Designing a minibinder for an HPr family phosphocarrier protein

How does a small protein cover a surface that is both oily and charged? The site on this target, an HPr family phosphocarrier protein from Marinococcus, sets leucines and methionines beside arginines and small polar side chains. A binder must bury the nonpolar groups without leaving the polar ones stranded.

Target sequence: MKQHSVRINLEEGLQARNTTALVRHALGYDCDIMVGKEDRWVDGKSLMGMMNLHGRKHEWLTLVTDGKEEATAMDALTAFLTTASSPKTGYSGSS

Starting 70-residue binder: SLDIVVNKIKRAIMKDDSKATLETLQSVNISSEEFEQVFEKIKQFLIEQGMGKYIEEYYEFMKLIYEENQ

Folding the sequences together gives this model.
């Protein structure tokens, strides 16, 4: 089991697109994933649970991952939540 | 038929089973027009269940999976 607190750095927080992308990432990992905000906990693979969490930029989330891919999942979800993104380009550039 | 896909996703929604939605969309080969028809039926279902506030999130989730599968 891994537990890590992360500060959201997504420019728009957990609005619809970011929430769906986070759940999509979570579904790719063979482990249990729980996401906490304040005293509320939701399954990181639950679209409805994550939509109701309402995480804003600069708010703290606690991630718990437990299972075969717990370390990889923790690293990927932390990176997603802390990545400063360019919200208007619609594609990733390489140099 | 599209009705089979729609019914599988409706059941997944009622169970809060996002993995089942993912697997259903990964298992089909439908056109962009067919995808929008499937979602229109899911949208109506969400409204009927009092879940109308989640329409945008479900669209974004299903669209993301559909585009990955193209």
């Amino acid at each position: 089991m891994k537990q890590h607190s992360v500060r959201i750095n997504l420019e728009e927080g957990l609005q619809a697109r970011n929430t769906t992308a986070l759940v999509r990432h979570a579904l790719g990992y063979d482990c249990d994933i729980m996401v906490g905000k304040e005293d509320r906990w939701v399954d990181g693979k639950s679209l409805m649970g994550m939509m109701n969490l309402h995480g804003r930029k600069h708010e703290w989330l606690t991630l718990v991952t437990d299972g075969k891919e717990e370390a990889t999942a923790m690293d990927a979800l932390t990176a997603f939540l802390t990545t400063a993104s360019s919200p208007k380009t619609g594609y990733s550039g390489s140099s | 038929s599209l009705d089979i896909v729609v019914n599988k996703i409706k059941r997944a929604i009622m169970k809060d089973d996002s993995k089942a939605t993912l697997e259903t969309l990964q298992s089909v080969n439908i056109s962009s027009e067919e995808f929008e028809q499937v979602f229109e039926k899911i949208k109506q279902f969400l409204i009927e269940q009092g879940m109308g506030k989640y329409i945008e999130e479900y669209y974004e989730f299903m669209k993301l999976i559909y585009e990955e599968n193209q």

All structures here, and all verdicts on whether binding rises, falls or holds, are computed rather than measured. Each round makes substitutions in the parent sequence, the best binder so far, and is compared with it.

Round 1. How does D16V, in a binder loop, change binding to the target?

Result: It sharply erodes predicted binding. Valine still touches target M48 but cannot keep the aspartate's hydrogen bond to target S46. Binder S18 also loses its contact with target L27 and its bond to the target K45 backbone, so the damage may reflect a disturbance beyond position 16.

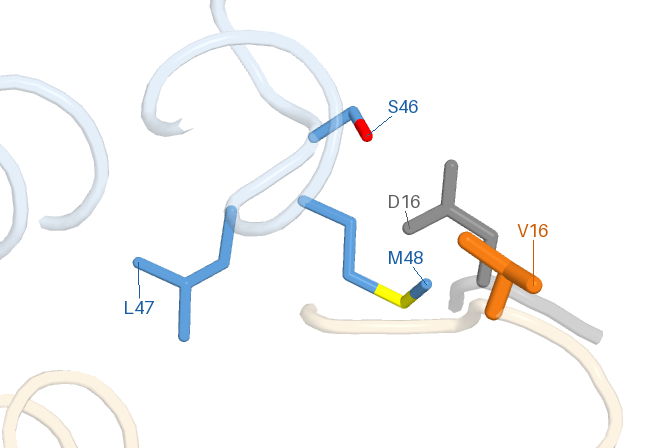
D16V near target S46, L47 and M48, with the old side chain gray, the new one orange and target residues blue. Throughout, dashed lines are the polar contacts of just the one model drawn; the text goes by what most predictions agree on, which may be fewer bonds.

Round 2. How would S18D, in binder helix 2, change the interaction?

Result: It is predicted to strengthen it, and S18D enters the parent sequence. Aspartate gives up serine's contacts with target L27 and K45 but keeps the hydrogen bond to the target L47 backbone. A somewhat longer hydrogen-bond acceptor may suit this spot, where a target helix begins.

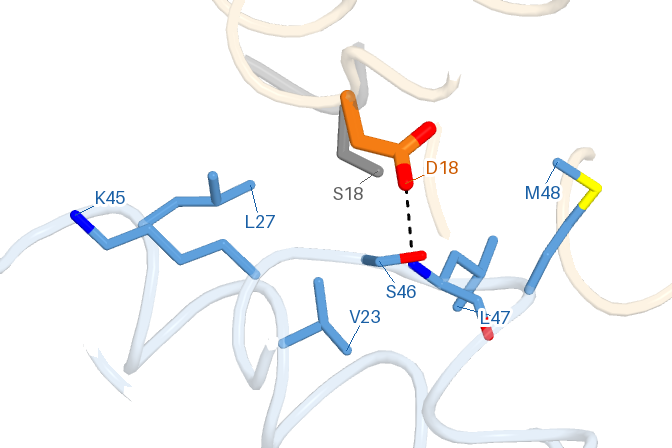
S18D near target K45, S46 and L47.

Round 3. Is the interaction likely to be reinforced by N69K, in binder helix 4?

Result: No, it is modelled as about the same, and N69 stays. Neither side chain makes lasting contact with the target.

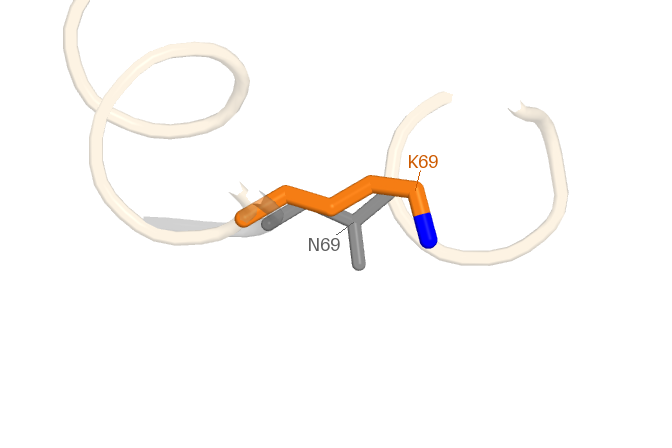
N69K, with no target residue close enough to draw.

Round 4. What does E57Y, in helix 4, do to binding?

Result: It boosts predicted binding and is carried forward. Tyrosine keeps glutamate's contacts with target A16, L47 and M51 and extends to target Q15 and T19. This largely nonpolar patch probably prefers an uncharged side chain to a carboxylate.

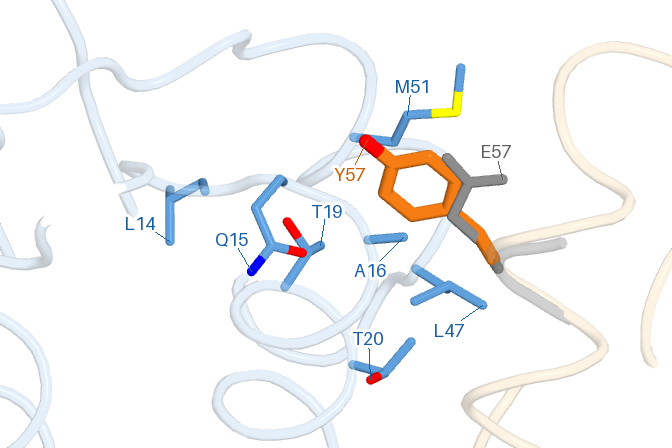
E57Y among target Q15, A16, T19, L47 and M51.

Round 5. How would E68Y, near the end of helix 4, change the interaction?

Result: It is predicted to weaken it greatly, so E68 stays. Glutamate lies against target R24 and forms a salt bridge with it, whereas tyrosine only grazes that arginine. Losing the charge pair is the likely cause.

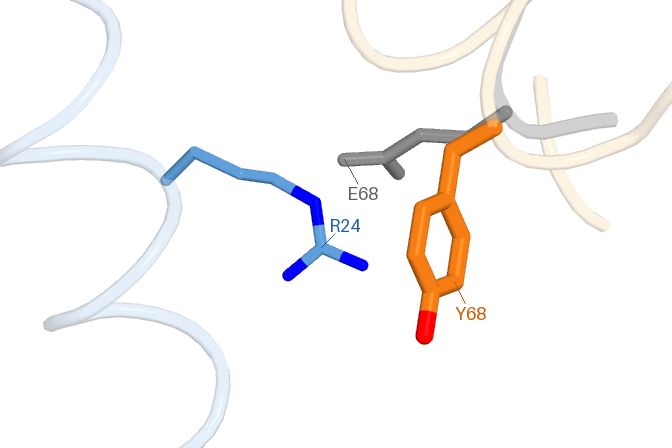
E68Y beside target R24.

Round 6. Is the interaction likely to be reinforced by D18F in helix 2 with Y54Q and L64I in helix 4?

Result: No, it is predicted to be severely undermined, and all three are discarded. F18 touches target S46, L47 and M48 but loses the backbone hydrogen bond. Q54 stays against target M48 and M51 without tyrosine's bond to target N52, while I64 reaches beyond target R24 to T20, A21 and T89. The lost backbone bond may matter, but no substitution can be blamed alone.

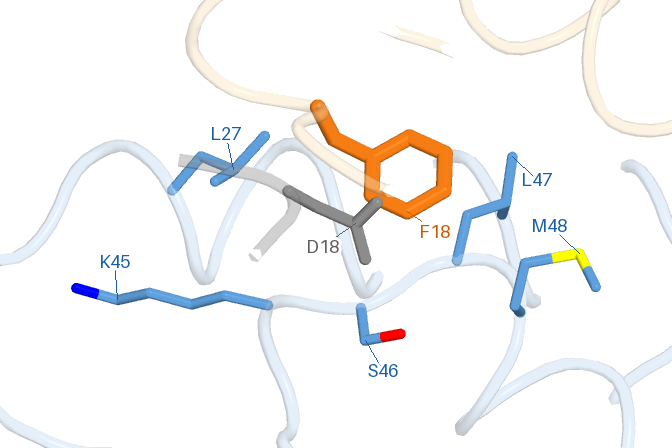
D18F near target S46, L47 and M48.

Round 7. How does Y54F change binding?

Result: It leaves predicted binding about as is and is not adopted. The ring still rests on target M48 and M51, so the missing hydroxyl and its bond to target N52 seem dispensable.

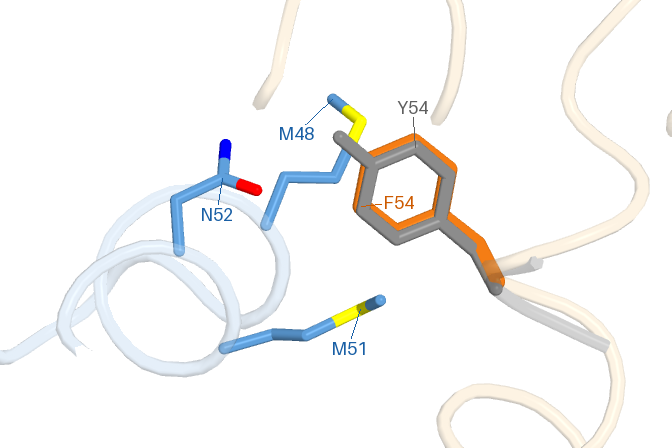
Y54F beside target M48, M51 and N52.

Round 8. How would N7E, in binder helix 1, change the interaction?

Result: Little change is expected, and N7 stays. Position 7 has no lasting contact with the target before or after.

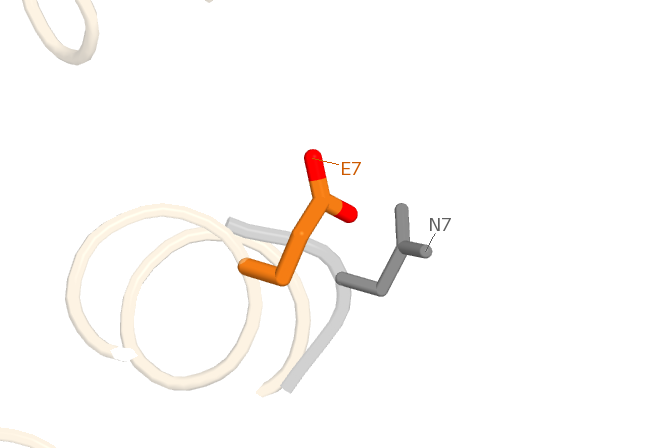
N7E, with no target residue near enough to show.

Round 9. Is the interaction likely to be reinforced by L64E?

Result: No, the modelled interaction is undermined, and L64 stays. Both side chains lie against target R24, but glutamate forms no salt bridge with it. Leucine may be the better match for the hydrocarbon stem of that arginine.

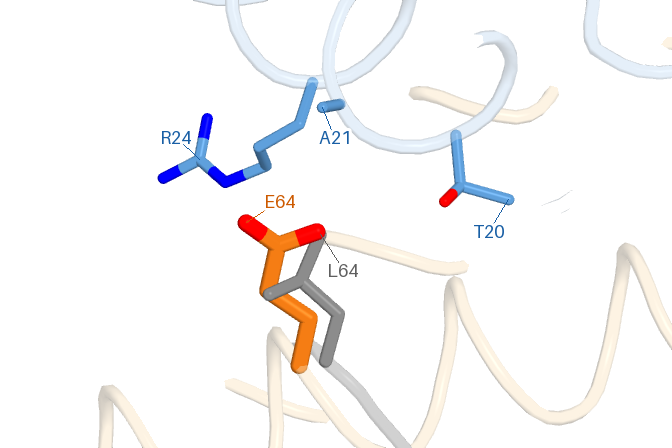
L64E near target T20, A21 and R24.

Round 10. How does L22M in helix 2, together with Y54F and Y57V, change binding?

Result: The trio boosts predicted binding and joins the parent sequence. M22 keeps leucine's contacts with target R24 and L27. F54 touches target M48, M51 and N52, without the hydrogen bond. V57 loses target Q15, retains the rest of its patch and adds a backbone hydrogen bond to target T20. Binder L64 now meets target T20, and binder I65 meets target R24. Helix 4 may be seated better, though the credit cannot be assigned to one substitution.

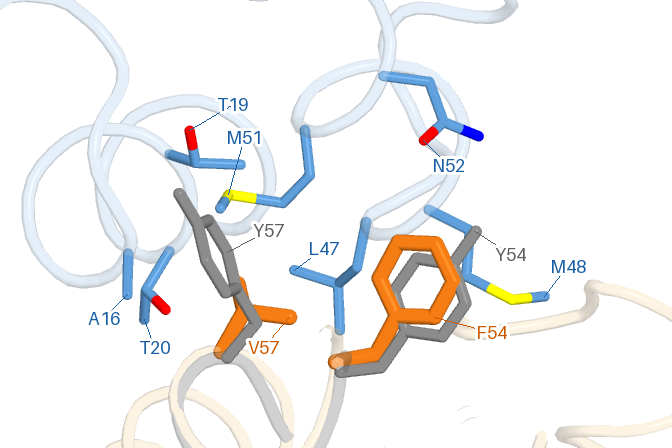
Y57V and Y54F near target A16, T19, T20, L47, M48, M51 and N52.

Round 11. How would D18N change the interaction?

Result: It is predicted to make little difference, so D18 stays. Asparagine still touches target L47, but its hydrogen bond moves from that residue's backbone to the backbone of target K45. Bonding to this stretch seems to matter more than carrying a charge.

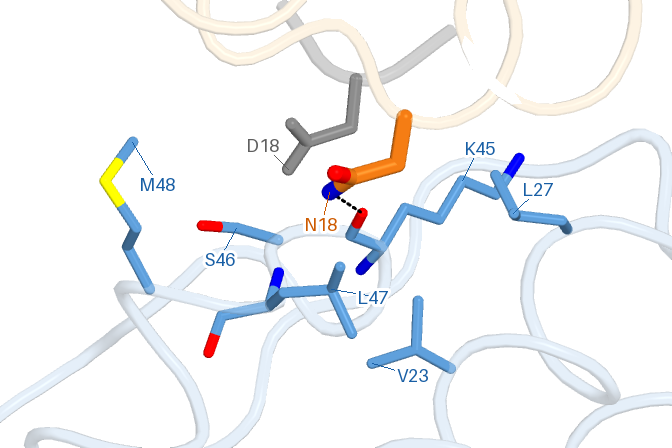
D18N near target K45, S46 and L47.

Round 12. Is the interaction likely to be reinforced by D16M?

Result: No, it is computed to be much the same, and D16 stays. Methionine keeps contact with target M48 and loses the bond to target S46, so that bond appears unnecessary in this parent sequence. Valine's earlier penalty may reflect its branched shape or the different parent sequence, which still had S18.

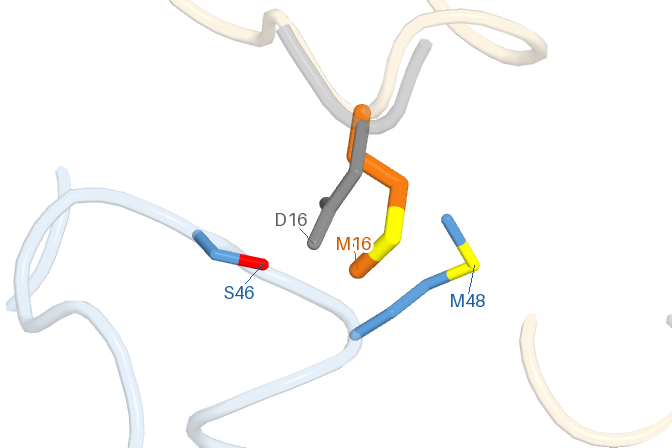
D16M beside target S46 and M48.

Round 13. What do D18V, F54W and E68Q together do to binding?

Result: They erode predicted binding and are dropped. V18 touches target S46 and L47 but makes no backbone hydrogen bond. W54 keeps phenylalanine's partners, and Q68 trades the salt bridge with target R24 for a hydrogen bond. The polar losses at 18 and 68 are both plausible causes, but neither is isolated.

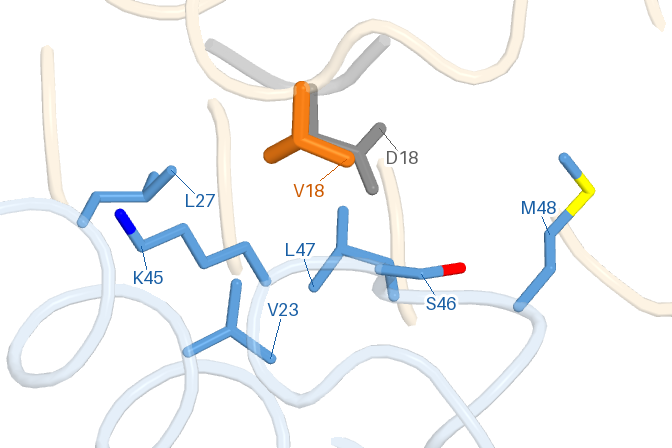
D18V near target K45, S46 and L47.

Round 14. How would E60V, in helix 4, change the interaction?

Result: The modelled interaction would hardly change, and E60 stays. Valine loses the salt bridge to target R17 but touches that arginine as well as target T20. The bridge may contribute little, or nonpolar contact may make up for it.

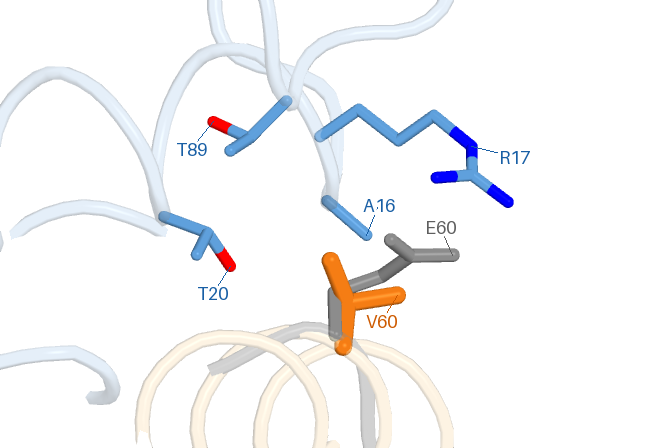
E60V near target A16, R17 and T20.

Round 15. Is the interaction likely to be reinforced by D16K?

Result: No, it is predicted to remain about as is, and the parent sequence stands. Like methionine, lysine touches target M48 without bonding to target S46. Even a reversed charge seems acceptable here.

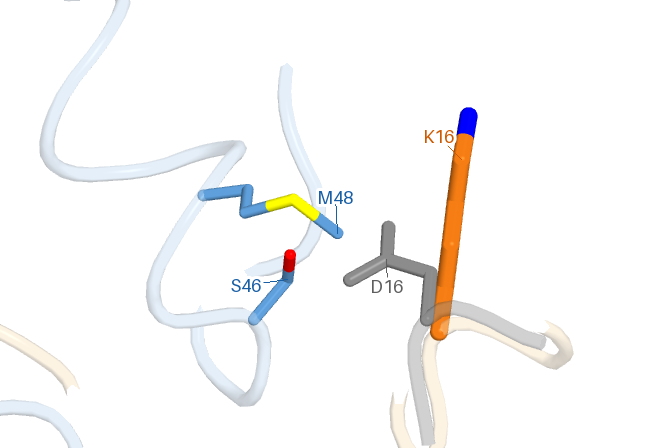
D16K beside target S46 and M48.

Round 16. How does D18N, with E56D and E60S in helix 4, change binding?

Result: Predicted binding stays about level, and none is kept. N18 again bonds to the backbone of target K45 instead of L47. The shorter D56 only brushes target A16, where glutamate rested, and S60 exchanges the salt bridge with target R17 for a hydrogen bond to target T20. That bridge again looks replaceable.

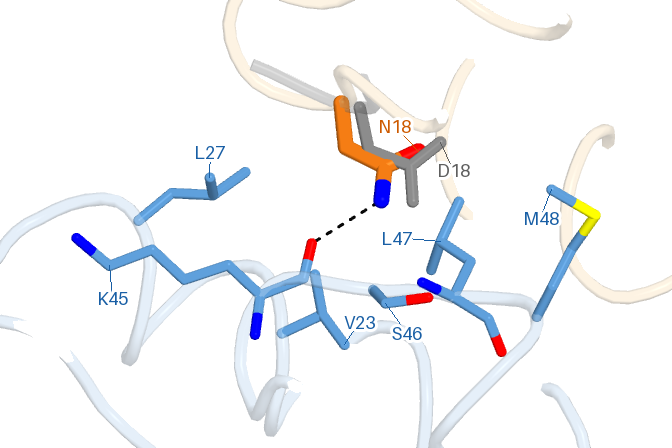
D18N among target V23, L27, K45, S46, L47 and M48.

Round 17. How would I13W in helix 1, with F54L and Y58W in helix 4, change the interaction?

Result: They are predicted to weaken it greatly and are not retained. W13 loses isoleucine's faint contact with target M48. L54 only skims target M48, where phenylalanine covered target M48, M51 and N52. W58 keeps target L47 but loses target M48. Uncovering this methionine patch probably explains the drop, though each substitution's share is unknown.

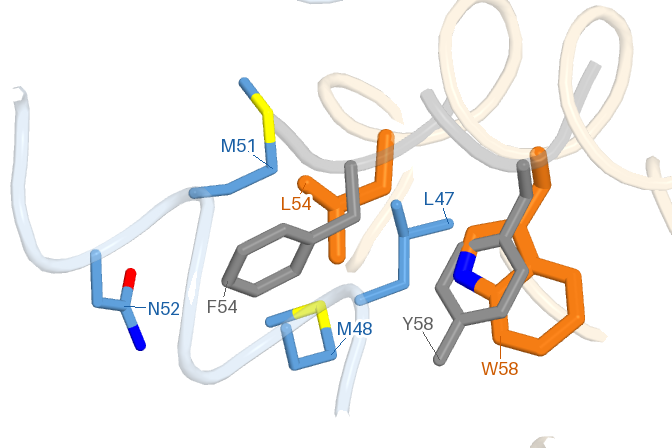
F54L and Y58W near target L47, M48, M51 and N52.

The best design overall comes from round 10. It differs from the start by S18D, L22M, Y54F and E57V, and is predicted to bind far better.

Final sequence: SLDIVVNKIKRAIMKDDDKATMETLQSVNISSEEFEQVFEKIKQFLIEQGMGKFIEVYYEFMKLIYEENQ

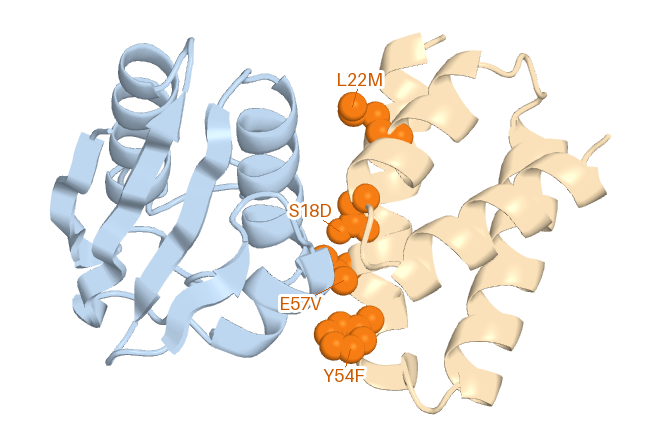
The whole final complex, with the target pale blue, the binder pale orange and side chains that differ from the start as orange spheres.

The predictions favor a nonpolar center in which binder positions 54, 57, 58 and 61 cover target L47, M48 and M51. Position 54 accepts phenylalanine or tyrosine, and designs with tyrosine or valine at 57 fare better than those with glutamate. Alongside, binder M22 and L64 lie against target R24.

They also favor two polar anchors: aspartate or asparagine at binder 18, bonded to the target backbone around K45 to L47, and glutamate at binder 68, paired with target R24. Binder 60 is more forgiving, as is 16, which takes methionine or lysine in the final design. The predictions argue against tyrosine at 68, glutamate at 64 and, at least in the starting design, valine at 16. Less certainly, since the evidence comes from combined substitutions, they disfavor a nonpolar side chain at 18 and changes that uncover target M48.